The starting design is a 73-residue minibinder that lays two helices against a bacterial DUF1214 domain-containing protein. The structures and binding outcomes that follow are all computer predictions, not measurements.

Target sequence: MKKINTDEISSGEMFGARDFLRDNYLYRYAGAKLGLYGNSRQDALYFGYFVDANHQPLDASKSNYELHFPKGDLPPTKAFWSLTMYDGKTQLLVANPLKRYLLNSTMLKSYKYGPDGSLTLSISHDNPGPAKQPNWLPAPDGPFYCVFRVYLPGDTVLSGTWKKPQLQPSPTSARATTN

Starting binder: MELSEKELIEQAKITRELMEQLSDQYKRYVKENGMSKEDAKLIGKYFMPEIPANLGNLELIRRRLEKVRRKAQ

Predicted starting complex, target first:
Amino acid sequence: MKKINTDEISSGEMFGARDFLRDNYLYRYAGAKLGLYGNSRQDALYFGYFVDANHQPLDASKSNYELHFPKGDLPPTKAFWSLTMYDGKTQLLVANPLKRYLLNSTMLKSYKYGPDGSLTLSISHDNPGPAKQPNWLPAPDGPFYCVFRVYLPGDTVLSGTWKKPQLQPSPTSARATTN
Amino acid sequence: MELSEKELIEQAKITRELMEQLSDQYKRYVKENGMSKEDAKLIGKYFMPEIPANLGNLELIRRRLEKVRRKAQ
């Protein structure tokens, strides 16, 4: 039996990682009770983003972040993946100017790709500019976490050979100056 | 952090807005990719509206609303 990838749980506990996992388990129970998701974990795997690549708490008031997938390194799936933004304080969706609460694989034709075919997603409170806006997942002005979901995952996701990329703090410093 | 009743109701609207967006995305995705009837049903079961995530969020909002309403009595 393969574990859901929560390698970062010890650092993530600071931002409600344990509460999220419990509520997600409760949701699966509610789904089974409604007859919607009584399936095995081969139907879906979830990966939490609770810390950055340096194991620091995620806080979009202090930093911008990127999630980078080299060409060909998106998780294999017979269905789709999604990356959903949650407010770290409320654990609810984040209101934003685009009404964009997640990025998913149905948007693959809309993303902007690097010259090498890579996909970089921007995770920030402020709009990263027109060139990056198609790849932007708006974050709150404060703590946040993300959940990456892979539905009908392929073999390398199920076996754990595929590893989720880490959230990297932006090479540029914290957000632009405020007034 | 404590949200007011009005803020919690707004959060429920946002959650349903996401579910509606996912429904529209699913319909377009199936149409554009020419999926078999069987594959479309299977993907629809899990994709639209990402039922585990959105039902979980609505349940959290419901519990918080109950707490806020009890405190107001």

The binder's first helix runs along the target's Leu92, Leu93, Lys99 and Tyr101. Its second helix crosses the strands carrying the target's Phe80, Ser82, Arg149 and Tyr151. Each mutant is made from, and compared with, the working design, meaning the best so far. Mutations are always in the binder.

## Mutant 1: positions 14 and 53

Problem: What do Ile14→Leu in the first helix and Ala53→Leu in the second do?

Solution: Predicted binding is essentially unchanged, and neither is kept. Leu14 touches the target's Leu93, Ala95 and Tyr101, just as isoleucine does. Leu53 rests against target Arg149, which alanine only grazes, but the pair brings no net gain.

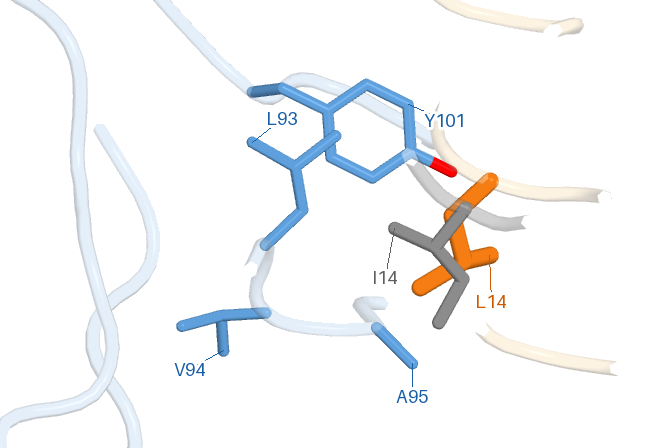
Ile14→Leu, with the old side chain in gray, the new one in orange, and target Leu93, Val94, Ala95 and Tyr101 in blue. Each close-up shows one of several predicted models, with close polar atoms joined by dashes; the description keeps to bonds found in a majority of the models.

## Mutant 2: positions 11 and 17

Problem: How do Gln11→Met and Glu17→Tyr fare in the first helix?

Solution: Predicted affinity falls sharply, and both are dropped. Gln11 hydrogen-bonds to the backbone of target Leu93, while Glu17 forms a salt bridge with target Lys99 and a hydrogen bond with Tyr101. Losing such polar links may matter, but the mutant cannot be placed reliably on the target, so its contacts are unknown.

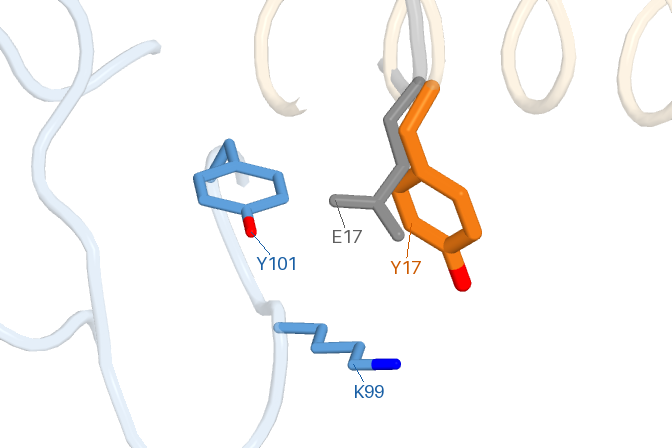
Glu17→Tyr beside target Lys99 and Tyr101.

## Mutant 3: positions 50 and 57

Problem: What happens when Glu50→Phe and Asn57→Phe add rings to the second helix?

Solution: The mutant is predicted to bind worse and is set aside. Glu50 lies against the target's Phe80 and Tyr151, hydrogen-bonds to Ser82 and pairs with Arg149. In a shifted pose, Phe50 retains only Phe80, and Phe57 merely brushes target Leu34. The missing carboxylate is a plausible cause.

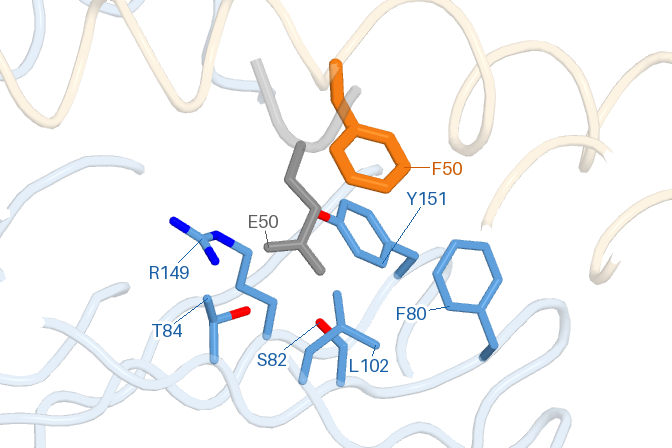
Glu50→Phe among target Phe80, Ser82, Arg149 and Tyr151.

## Mutant 4: positions 16 and 53

Problem: Where do Arg16→Tyr and Ala53→Ile lead?

Solution: Predicted affinity rises, and both enter the working design. Ile53 leans on target Arg149, which alanine hardly reaches, and binder Asn57 gains a hydrogen bond to target Arg28. Position 16, in the first helix, has no lasting target contact either way. Leucine also reaches Arg149 in mutant 1 without benefit, so that contact alone does not explain the gain.

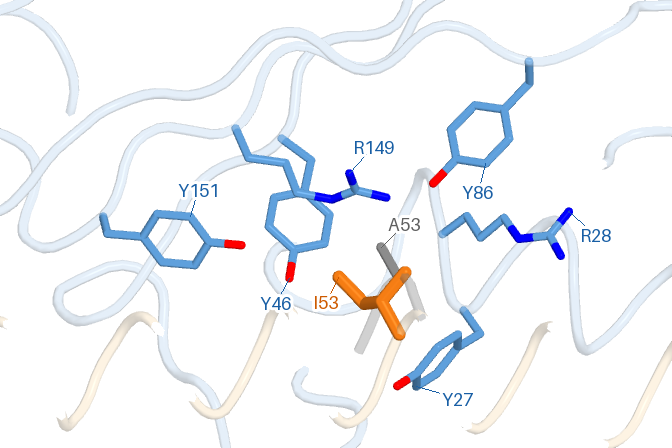
Ala53→Ile near target Arg28, Tyr86, Arg149 and Tyr151.

## Mutant 5: positions 23 and 55

Problem: What comes of Ser23→Asp in the first helix with Leu55→Phe in the second?

Solution: The prediction stays about level, so the working design stands. Neither position engages the target before or after. Binder Met1 picks up target Lys89, while binder Asn57 loses its bond to target Arg28.

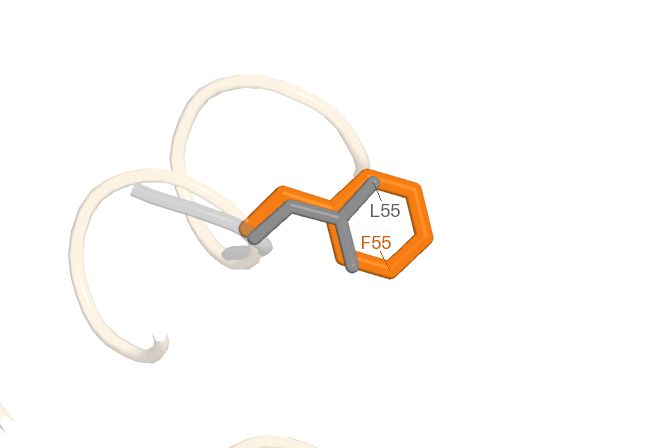
Leu55→Phe, with no target residue close enough to draw.

## Mutant 6: positions 49 and 55

Problem: And if Leu55→Phe comes with Pro49→Ala instead?

Solution: Predicted binding hardly moves, and the pair is not kept. Alanine generally suits a helix better than proline, but here both sit against target Tyr151. Phe55 stays off the interface, the binder shifts, and its Asn57 again lets go of target Arg28.

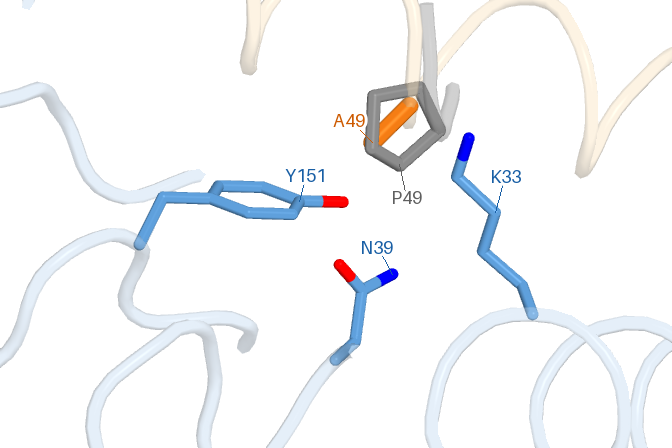
Pro49→Ala with target Lys33, Asn39 and Tyr151.

## Mutant 7: positions 23 and 52

Problem: How does Ser23→Asp do alongside Pro52→Asn?

Solution: This mutant comes out ahead in the prediction, and both mutations carry forward. Pro52 has no stable target contact in the working design, Asn52 only skims target Leu36, and Asp23 stays clear. The binder resettles, bringing its Ile53 against target Arg28. Since Asp23 brings no gain in mutant 5, replacing the second helix's Pro52 is the likelier cause, perhaps by freeing the backbone.

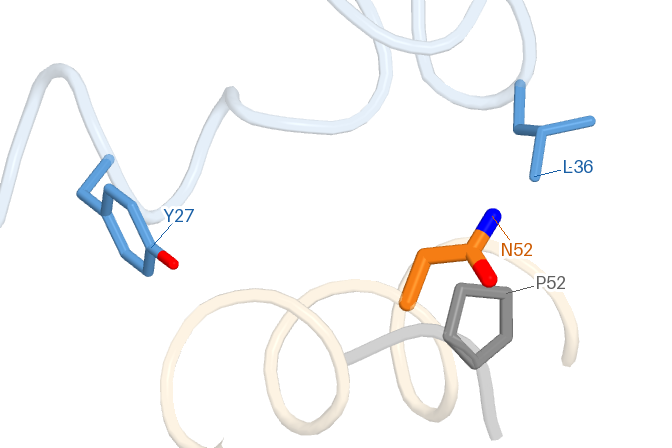
Pro52→Asn near target Tyr27 and Leu36.

## Mutant 8: positions 47, 59 and 62

Problem: What is the effect of Phe47→Leu, Glu59→Lys and Arg62→Lys, all in the second helix?

Solution: Predicted binding is weaker, and all are discarded. Phe47 spans the target's Phe80 and Thr106, whereas the smaller leucine reaches only Phe80. The pose changes, and binder Ile53 leaves target Arg28. Positions 59 and 62 lie off the interface, which points to the lost ring without proving it responsible.

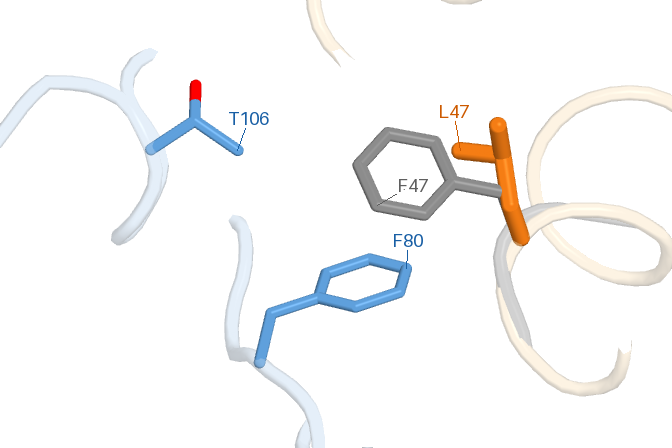
Phe47→Leu beside target Phe80 and Thr106.

## Mutant 9: positions 17 and 66

Problem: How does the design respond to Glu17→Leu and Glu66→Arg?

Solution: Predicted affinity holds roughly steady, and neither is adopted. Leu17 still touches target Lys99 but gives up the salt bridge and all contact with target Tyr101. Position 66 does not engage the target. Glu17's polar links therefore seem dispensable.

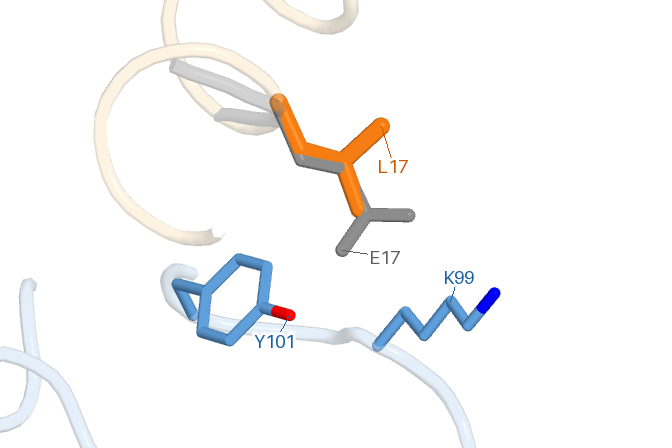
Glu17→Leu next to target Lys99 and Tyr101.

## Mutant 10: positions 12 and 65

Problem: What about more bulk in each helix, through Ala12→Val and Leu65→Phe?

Solution: The pair is computed to be unfavorable and is left behind. Neither site has a persistent target contact, yet the binder moves and its Ile53 loses target Arg28. Mutant 9 loses that contact at no cost, so the contacts leave this result unexplained. Larger side chains might disturb the binder's own packing.

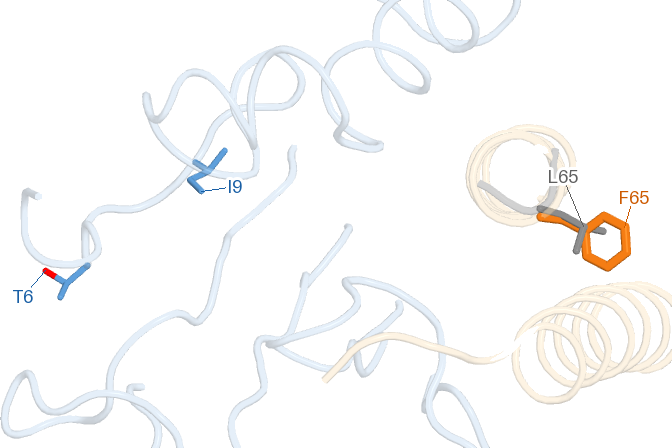
Leu65→Phe with target Thr6 and Ile9.

## Mutant 11: positions 11 and 57

Problem: What follows from the polar swaps Gln11→Lys and Asn57→Gln?

Solution: Predicted binding is stronger, and this becomes the working design. Lys11 preserves glutamine's contact with target Leu92 and its bond to the Leu93 backbone. Asn57 only grazes the target, but Gln57, one carbon longer, lies against the target's Tyr86 and Leu92 and hydrogen-bonds to its Gln91 backbone. In the adjusted pose, binder Thr15 also meets target Leu93. The extra reach at 57 may explain the gain, though Lys11 could contribute.

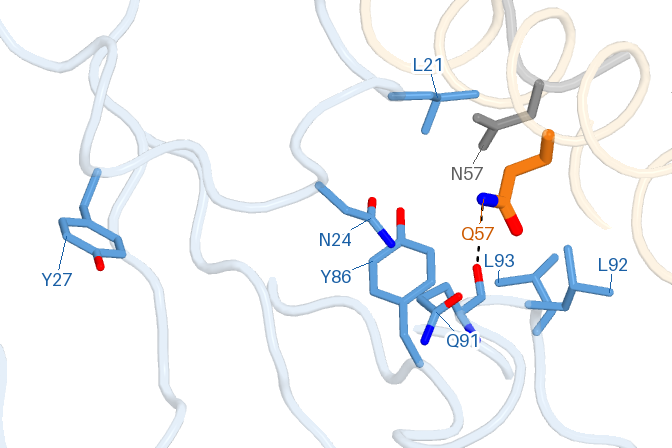
Asn57→Gln among target Tyr86, Gln91, Leu92 and Leu93.

## Mutant 12: positions 8 and 50

Problem: How do the conservative mutations Leu8→Met and Glu50→Asp turn out?

Solution: The mutant comes out far behind in the prediction and is rejected. Met8 makes fuller contact with target Leu92 than leucine does. Asp50 keeps the hydrogen bonds that Glu50 now makes to target Ser82 and Tyr151, but loses Phe80 as the pose shifts. A shorter side chain may have to pull the binder out of place to make those bonds.

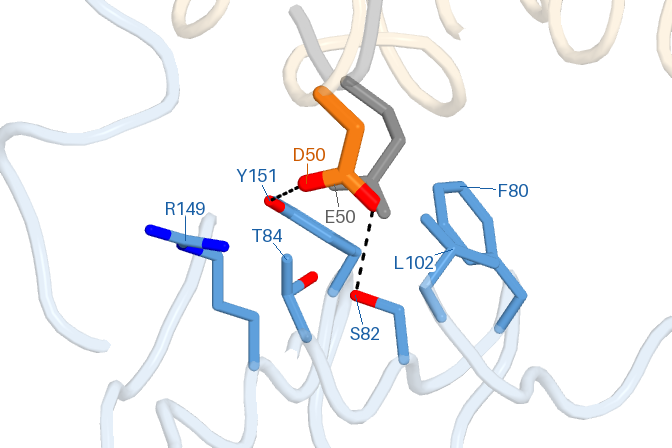
Glu50→Asp among target Phe80, Ser82, Arg149 and Tyr151.

## Mutant 13: positions 17 and 59

Problem: What does Glu17→Leu do when paired with Glu59→Gln?

Solution: The prediction is close to a tie, leaving the working design as it is. Leu17 again touches target Lys99 without the salt bridge or the link to target Tyr101, and position 59 remains off the interface. This suggests that mutant 2 suffers from Met11 or the bulky Tyr17 more than from losing glutamate.

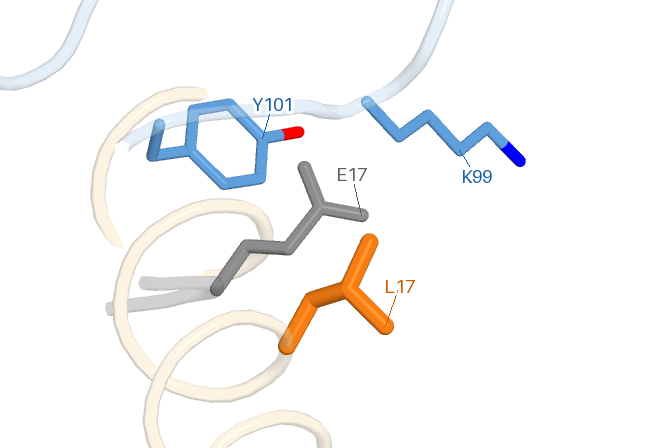
Glu17→Leu with target Lys99 and Tyr101.

## Mutant 14: positions 43, 49 and 55

Problem: How do Ile43→Met, Pro49→Ala and Leu55→Phe combine in the second helix?

Solution: The mutant is predicted to bind better, and all three are kept. Ile43 touches target Ala79, while the longer, flexible Met43 also reaches Phe80 in a shifted pose. Ala49 retains target Tyr151, and Phe55 finds no steady partner. Those two mutations are neutral in mutant 6, so methionine probably drives the gain, although that comparison uses an earlier working design.

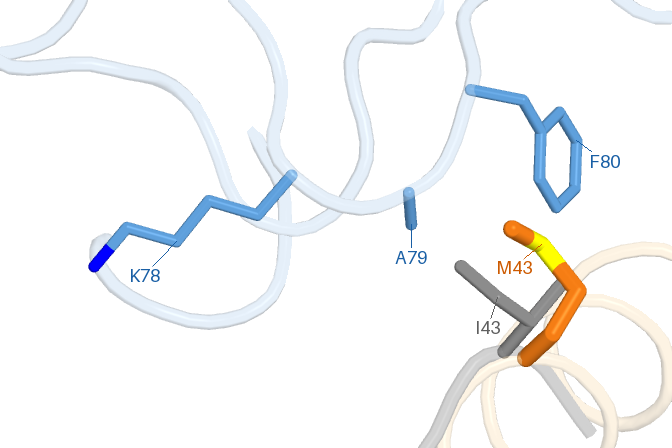
Ile43→Met beside target Lys78, Ala79 and Phe80.

## Mutant 15: positions 42, 50 and 58

Problem: What results from Leu42→Phe, Glu50→Leu and Leu58→Ser?

Solution: Predicted affinity falls, so none is retained. Phe42 keeps leucine's contact with target Leu152, and Ser58 adds a hydrogen bond to the backbone of target Met14. Leu50 still fits against the target's Phe80 and Tyr151 but cannot hydrogen-bond to Ser82 or Tyr151, a likely cost. The binder also moves, taking its Met43 off target Phe80.

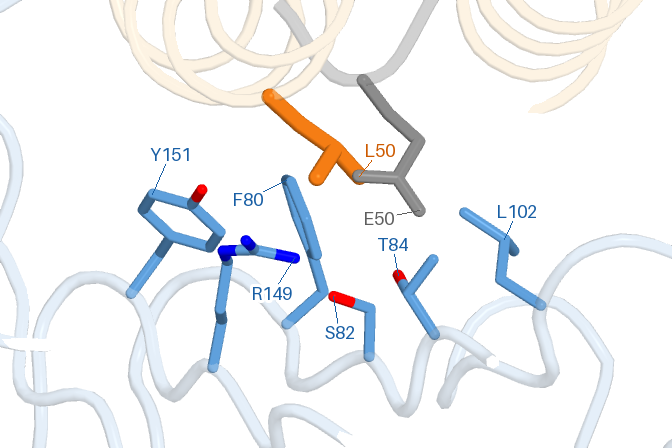
Glu50→Leu among target Phe80, Ser82, Arg149 and Tyr151.

## Mutant 16: positions 45 and 58

Problem: Where do Lys45→Arg and Leu58→Ile leave the design?

Solution: Predicted binding is much the same, and the working design stays. Lys45 forms a salt bridge with target Asp43, which Arg45 does not maintain in the altered pose. Neither leucine nor isoleucine at 58 engages the target. This salt bridge appears to add little.

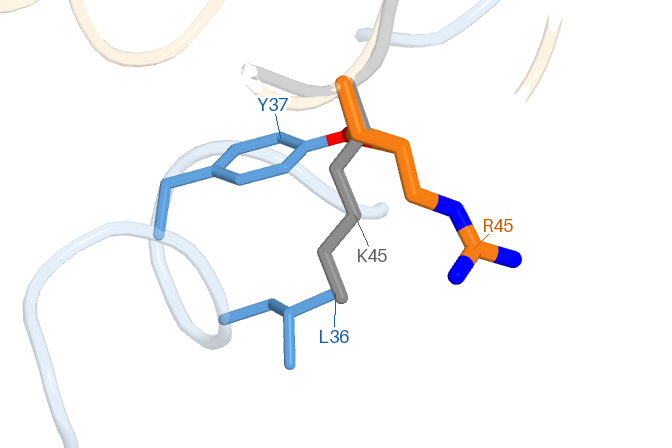
Lys45→Arg near target Leu36 and Tyr37, with the old binder laid onto the new pose.

## The resulting design

Mutant 14 is the best overall. It has a confidently modelled interface and is predicted to bind far better than the start. It carries Gln11→Lys, Arg16→Tyr, Ser23→Asp, Ile43→Met, Pro49→Ala, Pro52→Asn, Ala53→Ile, Leu55→Phe and Asn57→Gln.

Final binder: MELSEKELIEKAKITYELMEQLDDQYKRYVKENGMSKEDAKLMGKYFMAEININFGQLELIRRRLEKVRRKAQ

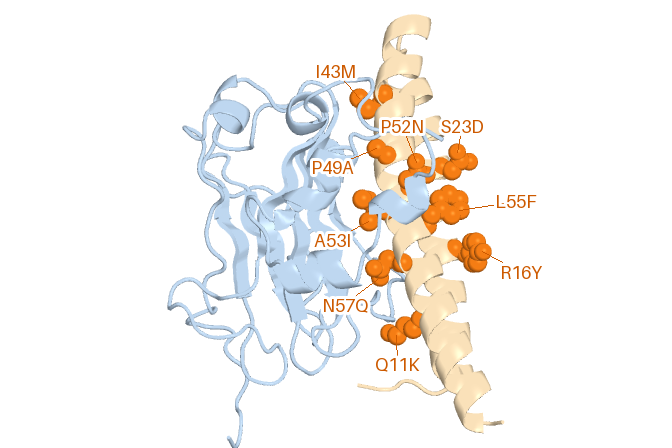
The final complex, with the target in pale blue, the binder in pale orange and the side chains that differ from the start as orange spheres.

## What this target wants

Because the mutations come in groups, these lessons are inferences. The predictions most consistently favor glutamate at binder position 50, long enough to lie on target Phe80 and polar enough to bond with Ser82 and Tyr151. Around the same Phe80, they favor the binder's aromatic Phe47 and flexible Met43. Further along the second helix, they favor asparagine over proline at 52, isoleucine at 53 against target Arg149, and glutamine at 57 reaching target Tyr86 and Gln91.

In the first helix, the favored designs keep hydrophobic side chains at 14 and 18 against target Leu93 and Tyr101, and a hydrogen-bond donor at 11 for the Leu93 backbone. The salt bridges from binder positions 17 and 45 look optional. The predictions argue against a shorter or nonpolar residue at 50, leucine at 47, Met11 combined with Tyr17, and added bulk at 12 and 65 together.